Interviewer: The target is YfhL, a putative ferredoxin-like protein from Nitrospirota.

Its sequence: MALLITAECINCGACLPECPNEAIFETRGDAEAKGNHVGDGQGVGNDIYVITHDRCTECVGHFDEPQCAAVCPVDNCCIADPAYPETTDVLLDKARTLNPDKAIDPAKVWSGVRN

The starting minibinder: SAAELYRSRRKHLKALKALFKAPSKKNARDALEAIEKTILIARRLRDKFMVRLMKKNALIIYDRFVRDDPEVLNSDSYLKVMEAVNN

Predicted complex (target, then binder):
């Protein structure tokens, strides 16, 4: 799946600079102002960061696990978005579109939804 | 350098995660010390966004773990962070 940020978010901003695809924004409005879409399950309130599924590859192409979840001080804050059940094939295609010159090992592709 | 900033920020993130999982005076001081270092590097690199994030994280730590703890409030780590935040 693309990931989302839950209401558990403490607004610390730790995740934003760790995202290799710039998929994380301080507010839904910031994301949308730059032409991104944010799922309806996110961004309730002004103190919660949001992830756009447009750019989230779950770090496929860069890391072997989602960095936002790895650095977040709150458990279960950066989790799979059930509205965007993106398989490994979808995430790989998105990663190649976002970074066309980057070689990606298909054996290291991961998804919160197994194929 | 950008590499120095990255390493300092990652140290802070690890310390912040440890503090939330196991609140303690030591973990609070460790997270604050890493913030101070990261602010100084970010200012040298003119990374205004990172300075703003570190200031916000200092406030989060203060509000949740420091405000009512005179030992941490008077610690060298906290005073250095507040000096860095206020400059």

Where do they meet?

Designer: Binder helices 1 and 3 cover target loops around Cys12 and Pro73 and helical turns bearing Pro17, Glu18 and Val71. All structures and binding effects here are computed, and none has been tested experimentally.

Interviewer: If we mutate binder arginine 10 to leucine and arginine 52 to histidine, do we lose affinity?

Designer: No, predicted affinity is kept. Salt bridges to target Glu18 and Glu26 go, but His52 hydrogen-bonds to that Glu26, and new contacts with target Ile10, Asn11 and Cys12 may compensate. Only improvements are carried forward, so the parent sequence stays.

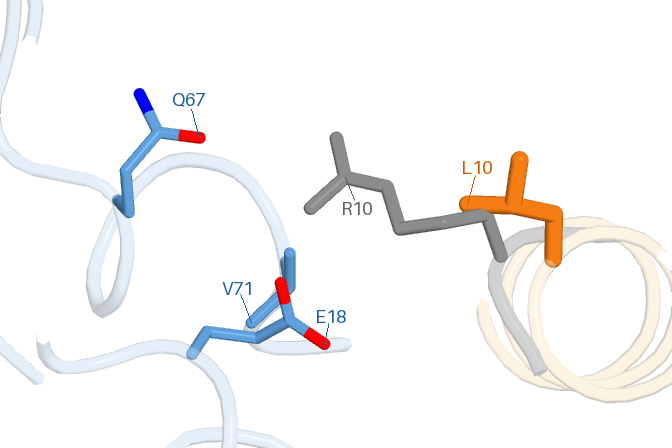
Arginine 10 to leucine, with the old side chain gray, the new one orange, and target Glu18, Gln67 and Val71 blue. These views use one predicted model apiece and draw its polar contacts as dashes; the text counts only contacts that most of the models share.

Interviewer: Pick the word for binding with arginine 9 to alanine, leucine 16 to glutamate and arginine 64 to lysine: stronger or weaker?

Designer: Weaker, in a prediction that cannot place the binder reliably. In the parent, Arg9 pairs with target Glu18, binder Leu16 rests on target Pro73, and Arg64 grazes target Ile10. Losing a salt bridge or putting charge against proline could each hurt.

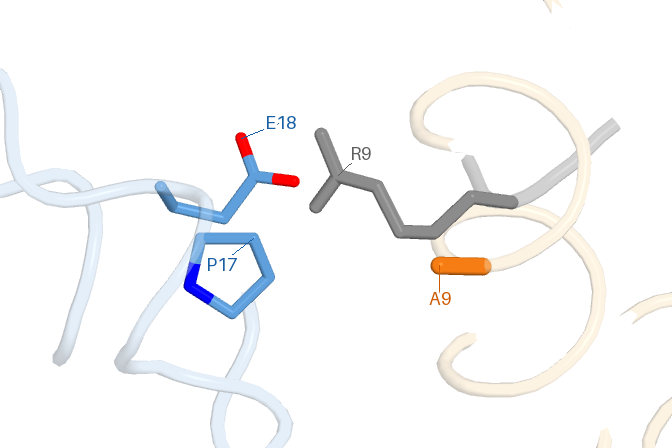
Arginine 9 to alanine, beside target Pro17 and Glu18.

Interviewer: Does leucine 13 to alanine strengthen the binder's hold?

Designer: Yes, it strengthens predicted binding and joins the parent sequence. Leucine touches target Ala14, Glu18 and Val71, while alanine reaches only Val71. The smaller side chain may let helix 1 settle better: Arg10 gains a hydrogen bond to target Gln67, Lys17 gains one to the backbone of target Ala69, and binder Leu16 meets target Cys12.

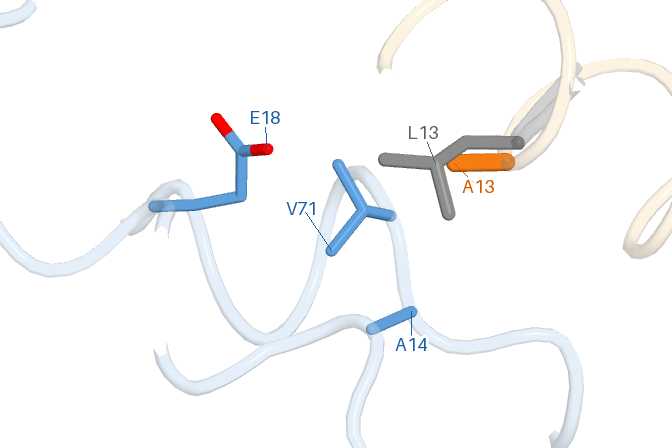
Leucine 13 to alanine, beside target Ala14, Glu18 and Val71.

Interviewer: Would I regret ordering asparagine 74 to lysine?

Designer: Not really; modelled binding is unchanged, and the parent stays. Neither residue at this helix 4 position keeps contact with the target.

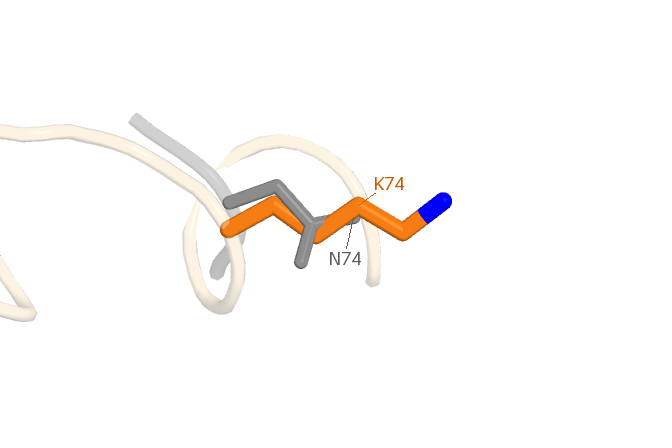
Asparagine 74 to lysine, with no target residue nearby.

Interviewer: Classify arginine 9 to tyrosine plus phenylalanine 49 to lysine: enhancing, neutral or detrimental?

Designer: Severely detrimental to predicted affinity, with no dependable bound arrangement. The mutations remove both the charge that pairs with target Glu18 and the ring lying on target Leu16, so the blame can't be divided.

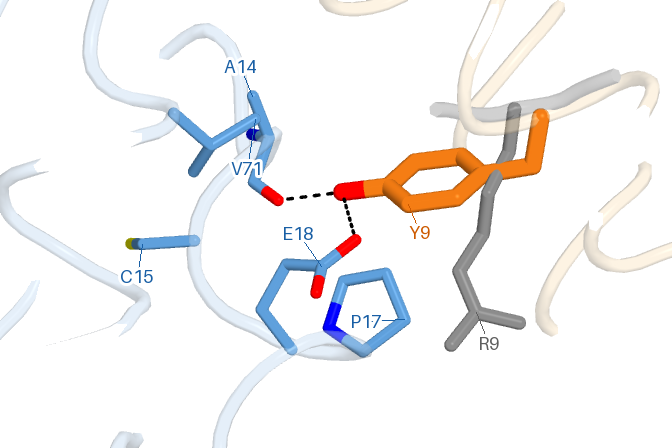
Arginine 9 to tyrosine, near target Pro17, Glu18 and Val71.

Interviewer: Do we lose affinity with asparagine 57 to methionine?

Designer: No, computed affinity holds, and the parent stays. On helix 3, asparagine touches target Cys12 and hydrogen-bonds to its backbone. Methionine lies against target Ala14 instead, perhaps an even trade.

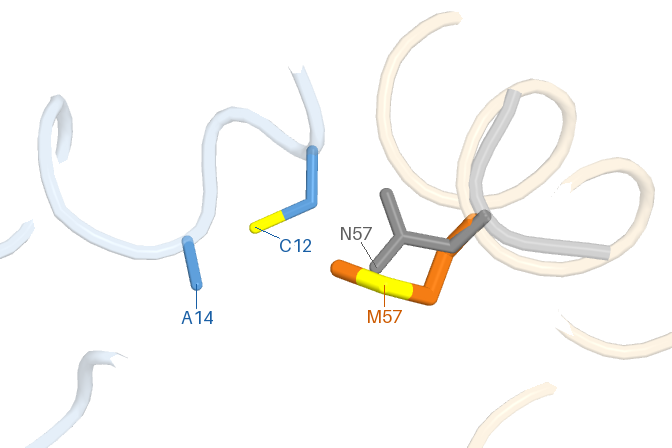
Asparagine 57 to methionine, beside target Cys12 and Ala14.

Interviewer: Arginine 9 to tyrosine, lysine 17 to glutamate and phenylalanine 20 to tyrosine: stronger or weaker?

Designer: Far weaker by prediction, and the binder's placement is uncertain. Three helix 1 anchors change together: Arg9 holds target Pro17 and Glu18, Lys17 bonds to the target backbone at Ala69 and Ala70, and Phe20 covers target Ile10 and Pro73. Glutamate cannot donate lysine's hydrogen bonds, which may contribute.

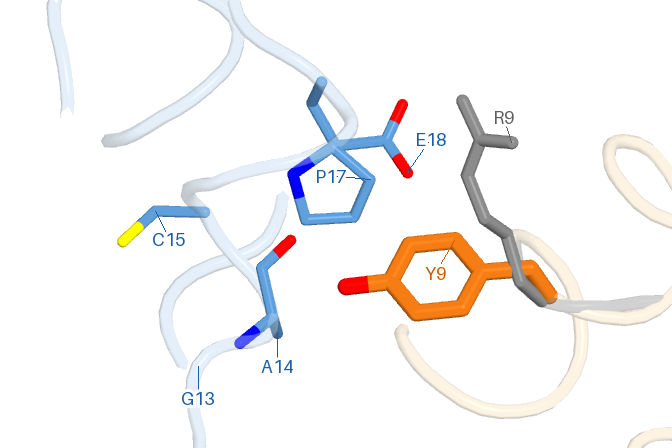
Arginine 9 to tyrosine, overlaid on the earlier design's pose near target Pro17 and Glu18.

Interviewer: Do lysine 56 to glutamate and asparagine 57 to glutamate tighten the hold?

Designer: No, predicted binding weakens. Position 56 loses hydrogen bonds to target Asn11 and Tyr49 and puts negative charge near target Glu26, which probably repels it. Glu57 still touches target Cys12, but without the backbone bond.

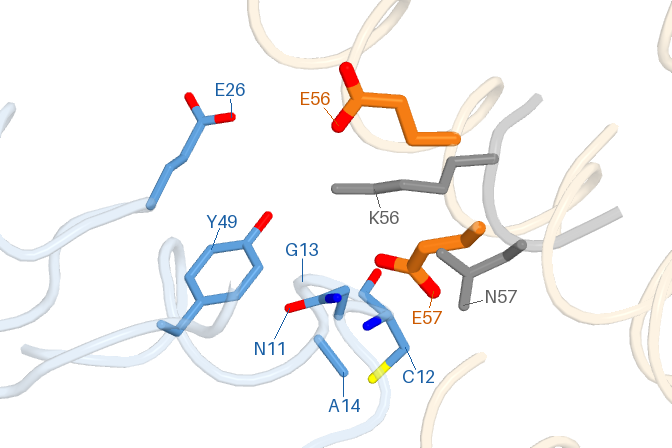
Lysine 56 and asparagine 57 to glutamate, near target Asn11, Cys12, Glu26 and Tyr49.

Interviewer: Would I regret arginine 10 to lysine?

Designer: Not really; expected binding is about equal, so the parent stays. Lysine keeps the salt bridge to target Glu18, and losing contact with target Gln67 and Val71 seems to cost little.

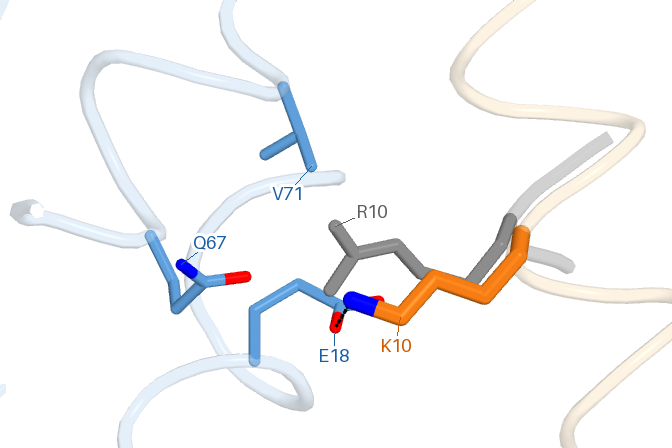
Arginine 10 to lysine, beside target Glu18, Gln67 and Val71.

Interviewer: How would you classify alanine 2 to serine with leucine 59 to lysine?

Designer: Enhancing, in the prediction, and both enter the parent sequence. Neither position engages the target, and Lys17 even loses its bond to target Ala69, so the contacts don't explain the gain.

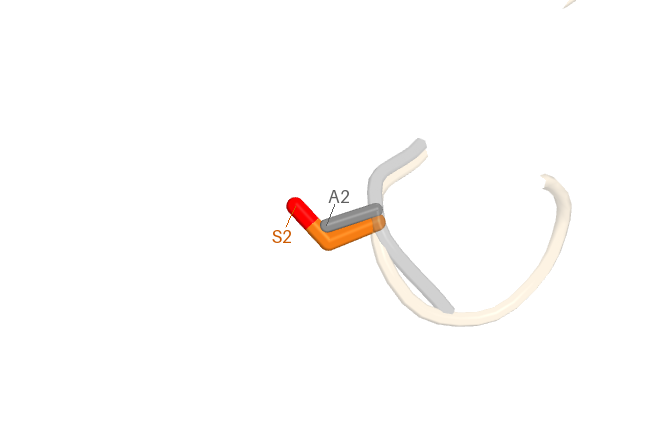
Alanine 2 to serine, with no target residue nearby.

Interviewer: If we change arginine 10 to histidine, do we lose affinity?

Designer: Yes, predicted affinity falls sharply. Histidine only brushes target Glu18, giving up that salt bridge and the hydrogen bond to target Gln67. Yet leucine, alongside another mutation, loses the bridge harmlessly in the first round. The cost may depend on the replacement or the surrounding sequence.

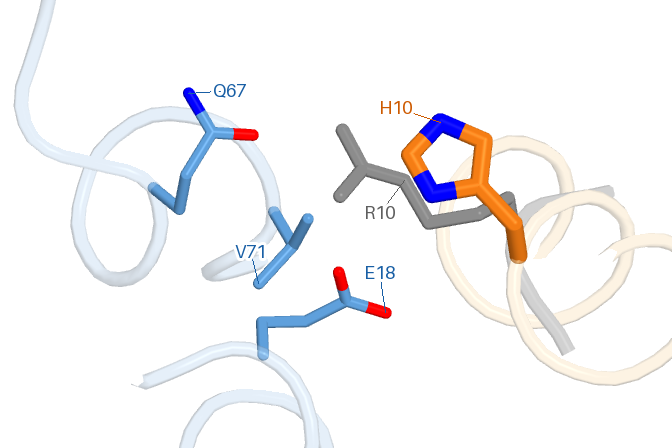
Arginine 10 to histidine, beside target Glu18, Gln67 and Val71.

Interviewer: Serine 2 to alanine, alanine 18 to valine and leucine 79 to lysine: stronger or weaker?

Designer: Weaker, as modelled. None has lasting target contact before or after, so the interface offers no explanation.

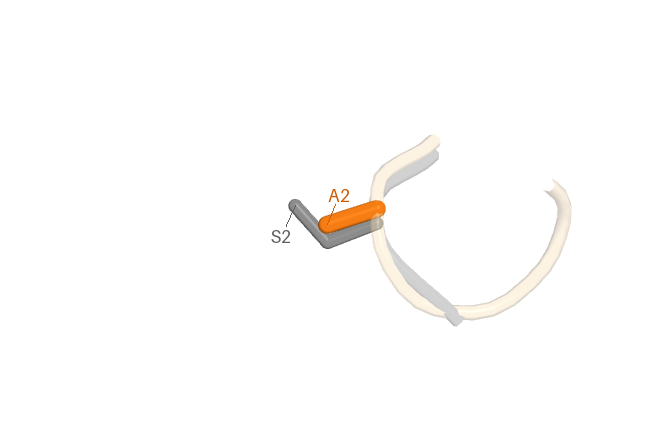
Serine 2 to alanine, with no target residue nearby.

Interviewer: Does arginine 9 to threonine strengthen the hold?

Designer: No, predicted binding gets weaker. Threonine still touches target Pro17 but loses the bond to its backbone and the bridge to target Glu18. Binder Tyr6 picks up that glutamate, apparently without making up for arginine's reach and charge.

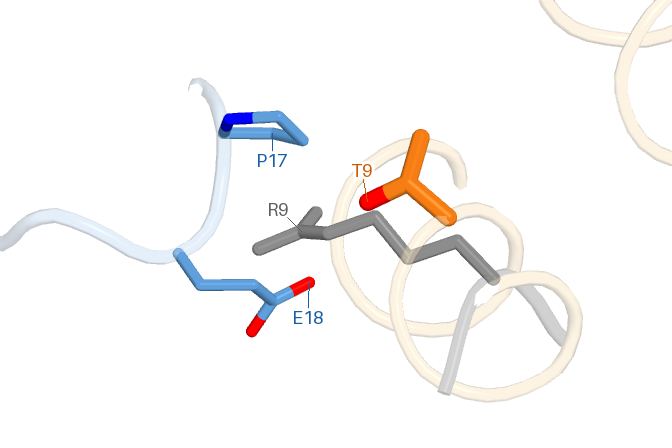
Arginine 9 to threonine, beside target Pro17 and Glu18.

Interviewer: Would I regret ordering histidine 12 to phenylalanine, leucine 79 to lysine and valine 81 to alanine?

Designer: No, predicted binding improves, and all three join the parent sequence. None steadily touches the target, but binder Phe49 gains contact with target Pro17, and Lys56 adds a hydrogen bond to target Asn11. The effect may be indirect, and no single mutation can claim it.

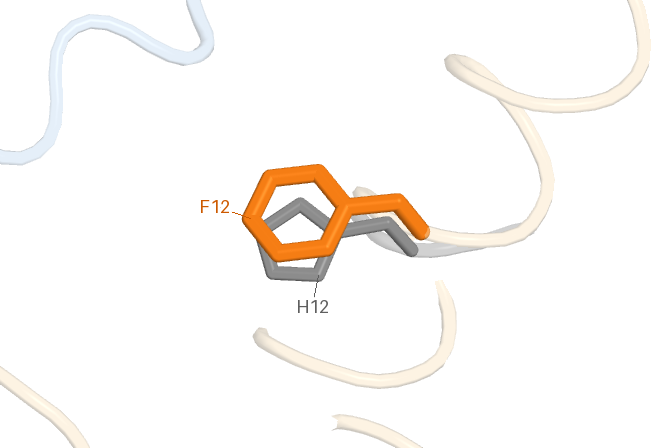
Histidine 12 to phenylalanine, with no target residue nearby.

Interviewer: Classify arginine 10 to tyrosine with lysine 17 to tyrosine.

Designer: Strongly detrimental to modelled affinity. Tyr10 merely skims target Glu18 and Val71, with no salt bridge. Tyr17 meets target Cys72 in place of Pro73 and the Ala70 backbone. Helix 3 also loses contacts, suggesting the rings disturb the wider fit.

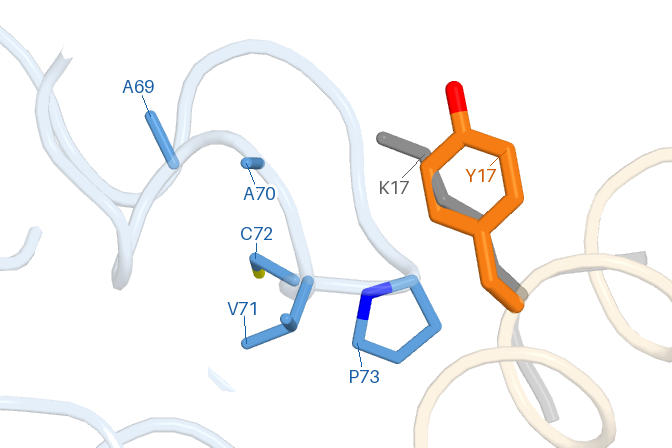
Lysine 17 to tyrosine, near target Ala70, Cys72 and Pro73.

Interviewer: Do we lose affinity with leucine 16 to phenylalanine, leucine 53 to glutamate and lysine 56 to asparagine?

Designer: Yes, computed affinity falls. Phe16 preserves contact with target Cys12 and Pro73, but Glu53 gives up leucine's fit against target Gly13 and Pro17. Asn56 keeps only the backbone bond to target Asn11, losing target Tyr49 and Glu26. Either helix 3 mutation is a plausible cause.

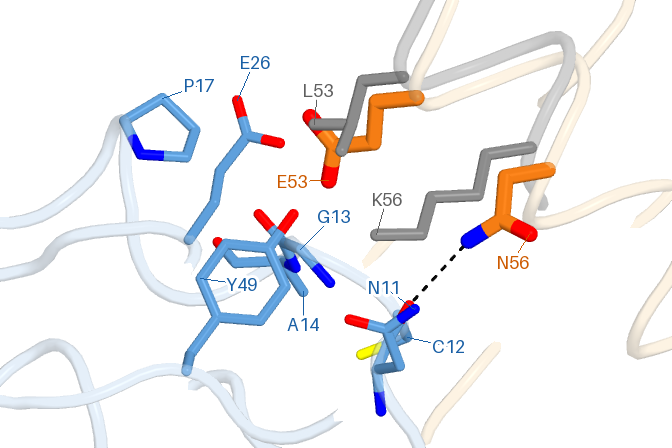
Lysine 56 to asparagine and leucine 53 to glutamate, near target Asn11, Gly13, Pro17, Glu26 and Tyr49.

Interviewer: Asparagine 57 to aspartate: stronger or weaker?

Designer: Weaker, by prediction. Aspartate stays against target Cys12 but loses the backbone bond, and binder Phe49 and Lys56 shed contacts. Since methionine loses that bond without penalty, negative charge is the likelier problem.

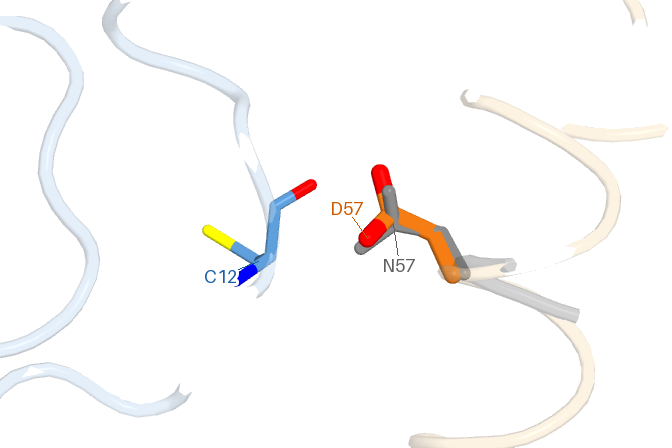
Asparagine 57 to aspartate, beside target Cys12.

Interviewer: Do arginine 10 to threonine and lysine 21 to tyrosine strengthen the hold?

Designer: No, modelled binding weakens. Thr10 loses target Glu18 and Gln67, while Tyr21 loses a glancing contact with target Asp75. The former looks more important, though this round doesn't separate them.

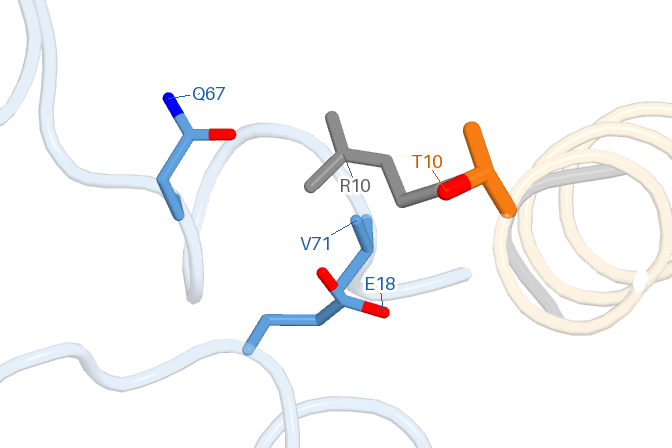
Arginine 10 to threonine, beside target Glu18, Gln67 and Val71.

Interviewer: Which design comes out best?

Designer: The one carrying Ser2, Phe12, Ala13, Lys59, Lys79 and Ala81, predicted to bind far better than the start.

Its sequence: SSAELYRSRRKFAKALKALFKAPSKKNARDALEAIEKTILIARRLRDKFMVRLMKKNAKIIYDRFVRDDPEVLNSDSYKKAMEAVNN

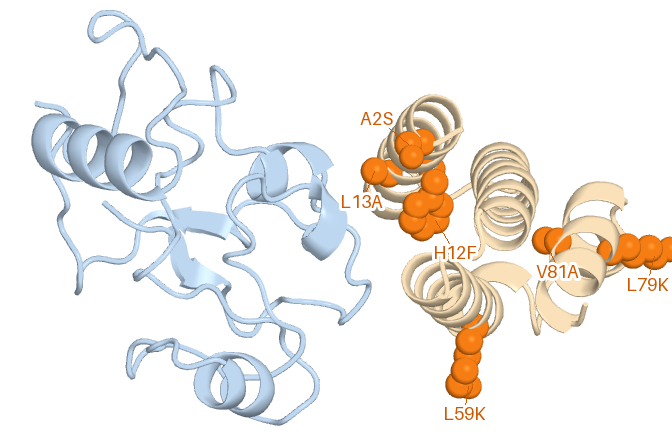
The final complex, with the target pale blue, the binder pale orange and side chains that differ from the start as orange spheres.

Interviewer: What does this target want from a binder?

Designer: On helix 1, the predictions favor arginine at 9 and arginine or lysine at 10, facing target Glu18, and a small alanine at 13 against target Val71. Lys17 bonds to the target backbone, while hydrophobic binder Leu16 and Phe20 cover target Pro73.

On helix 3, they favor nonpolar Phe49, Met50 and Leu53 around target Pro17, Ile60 on target Cys12, and Lys56 reaching target Asn11, Glu26 and Tyr49. Position 57 accepts uncharged asparagine or methionine. Several of these preferences rest only on contacts or combined mutations.

The clearest things to avoid are threonine at 9, histidine at 10 and aspartate at 57. More broadly, every round that adds an acidic residue to this interface lowers predicted binding.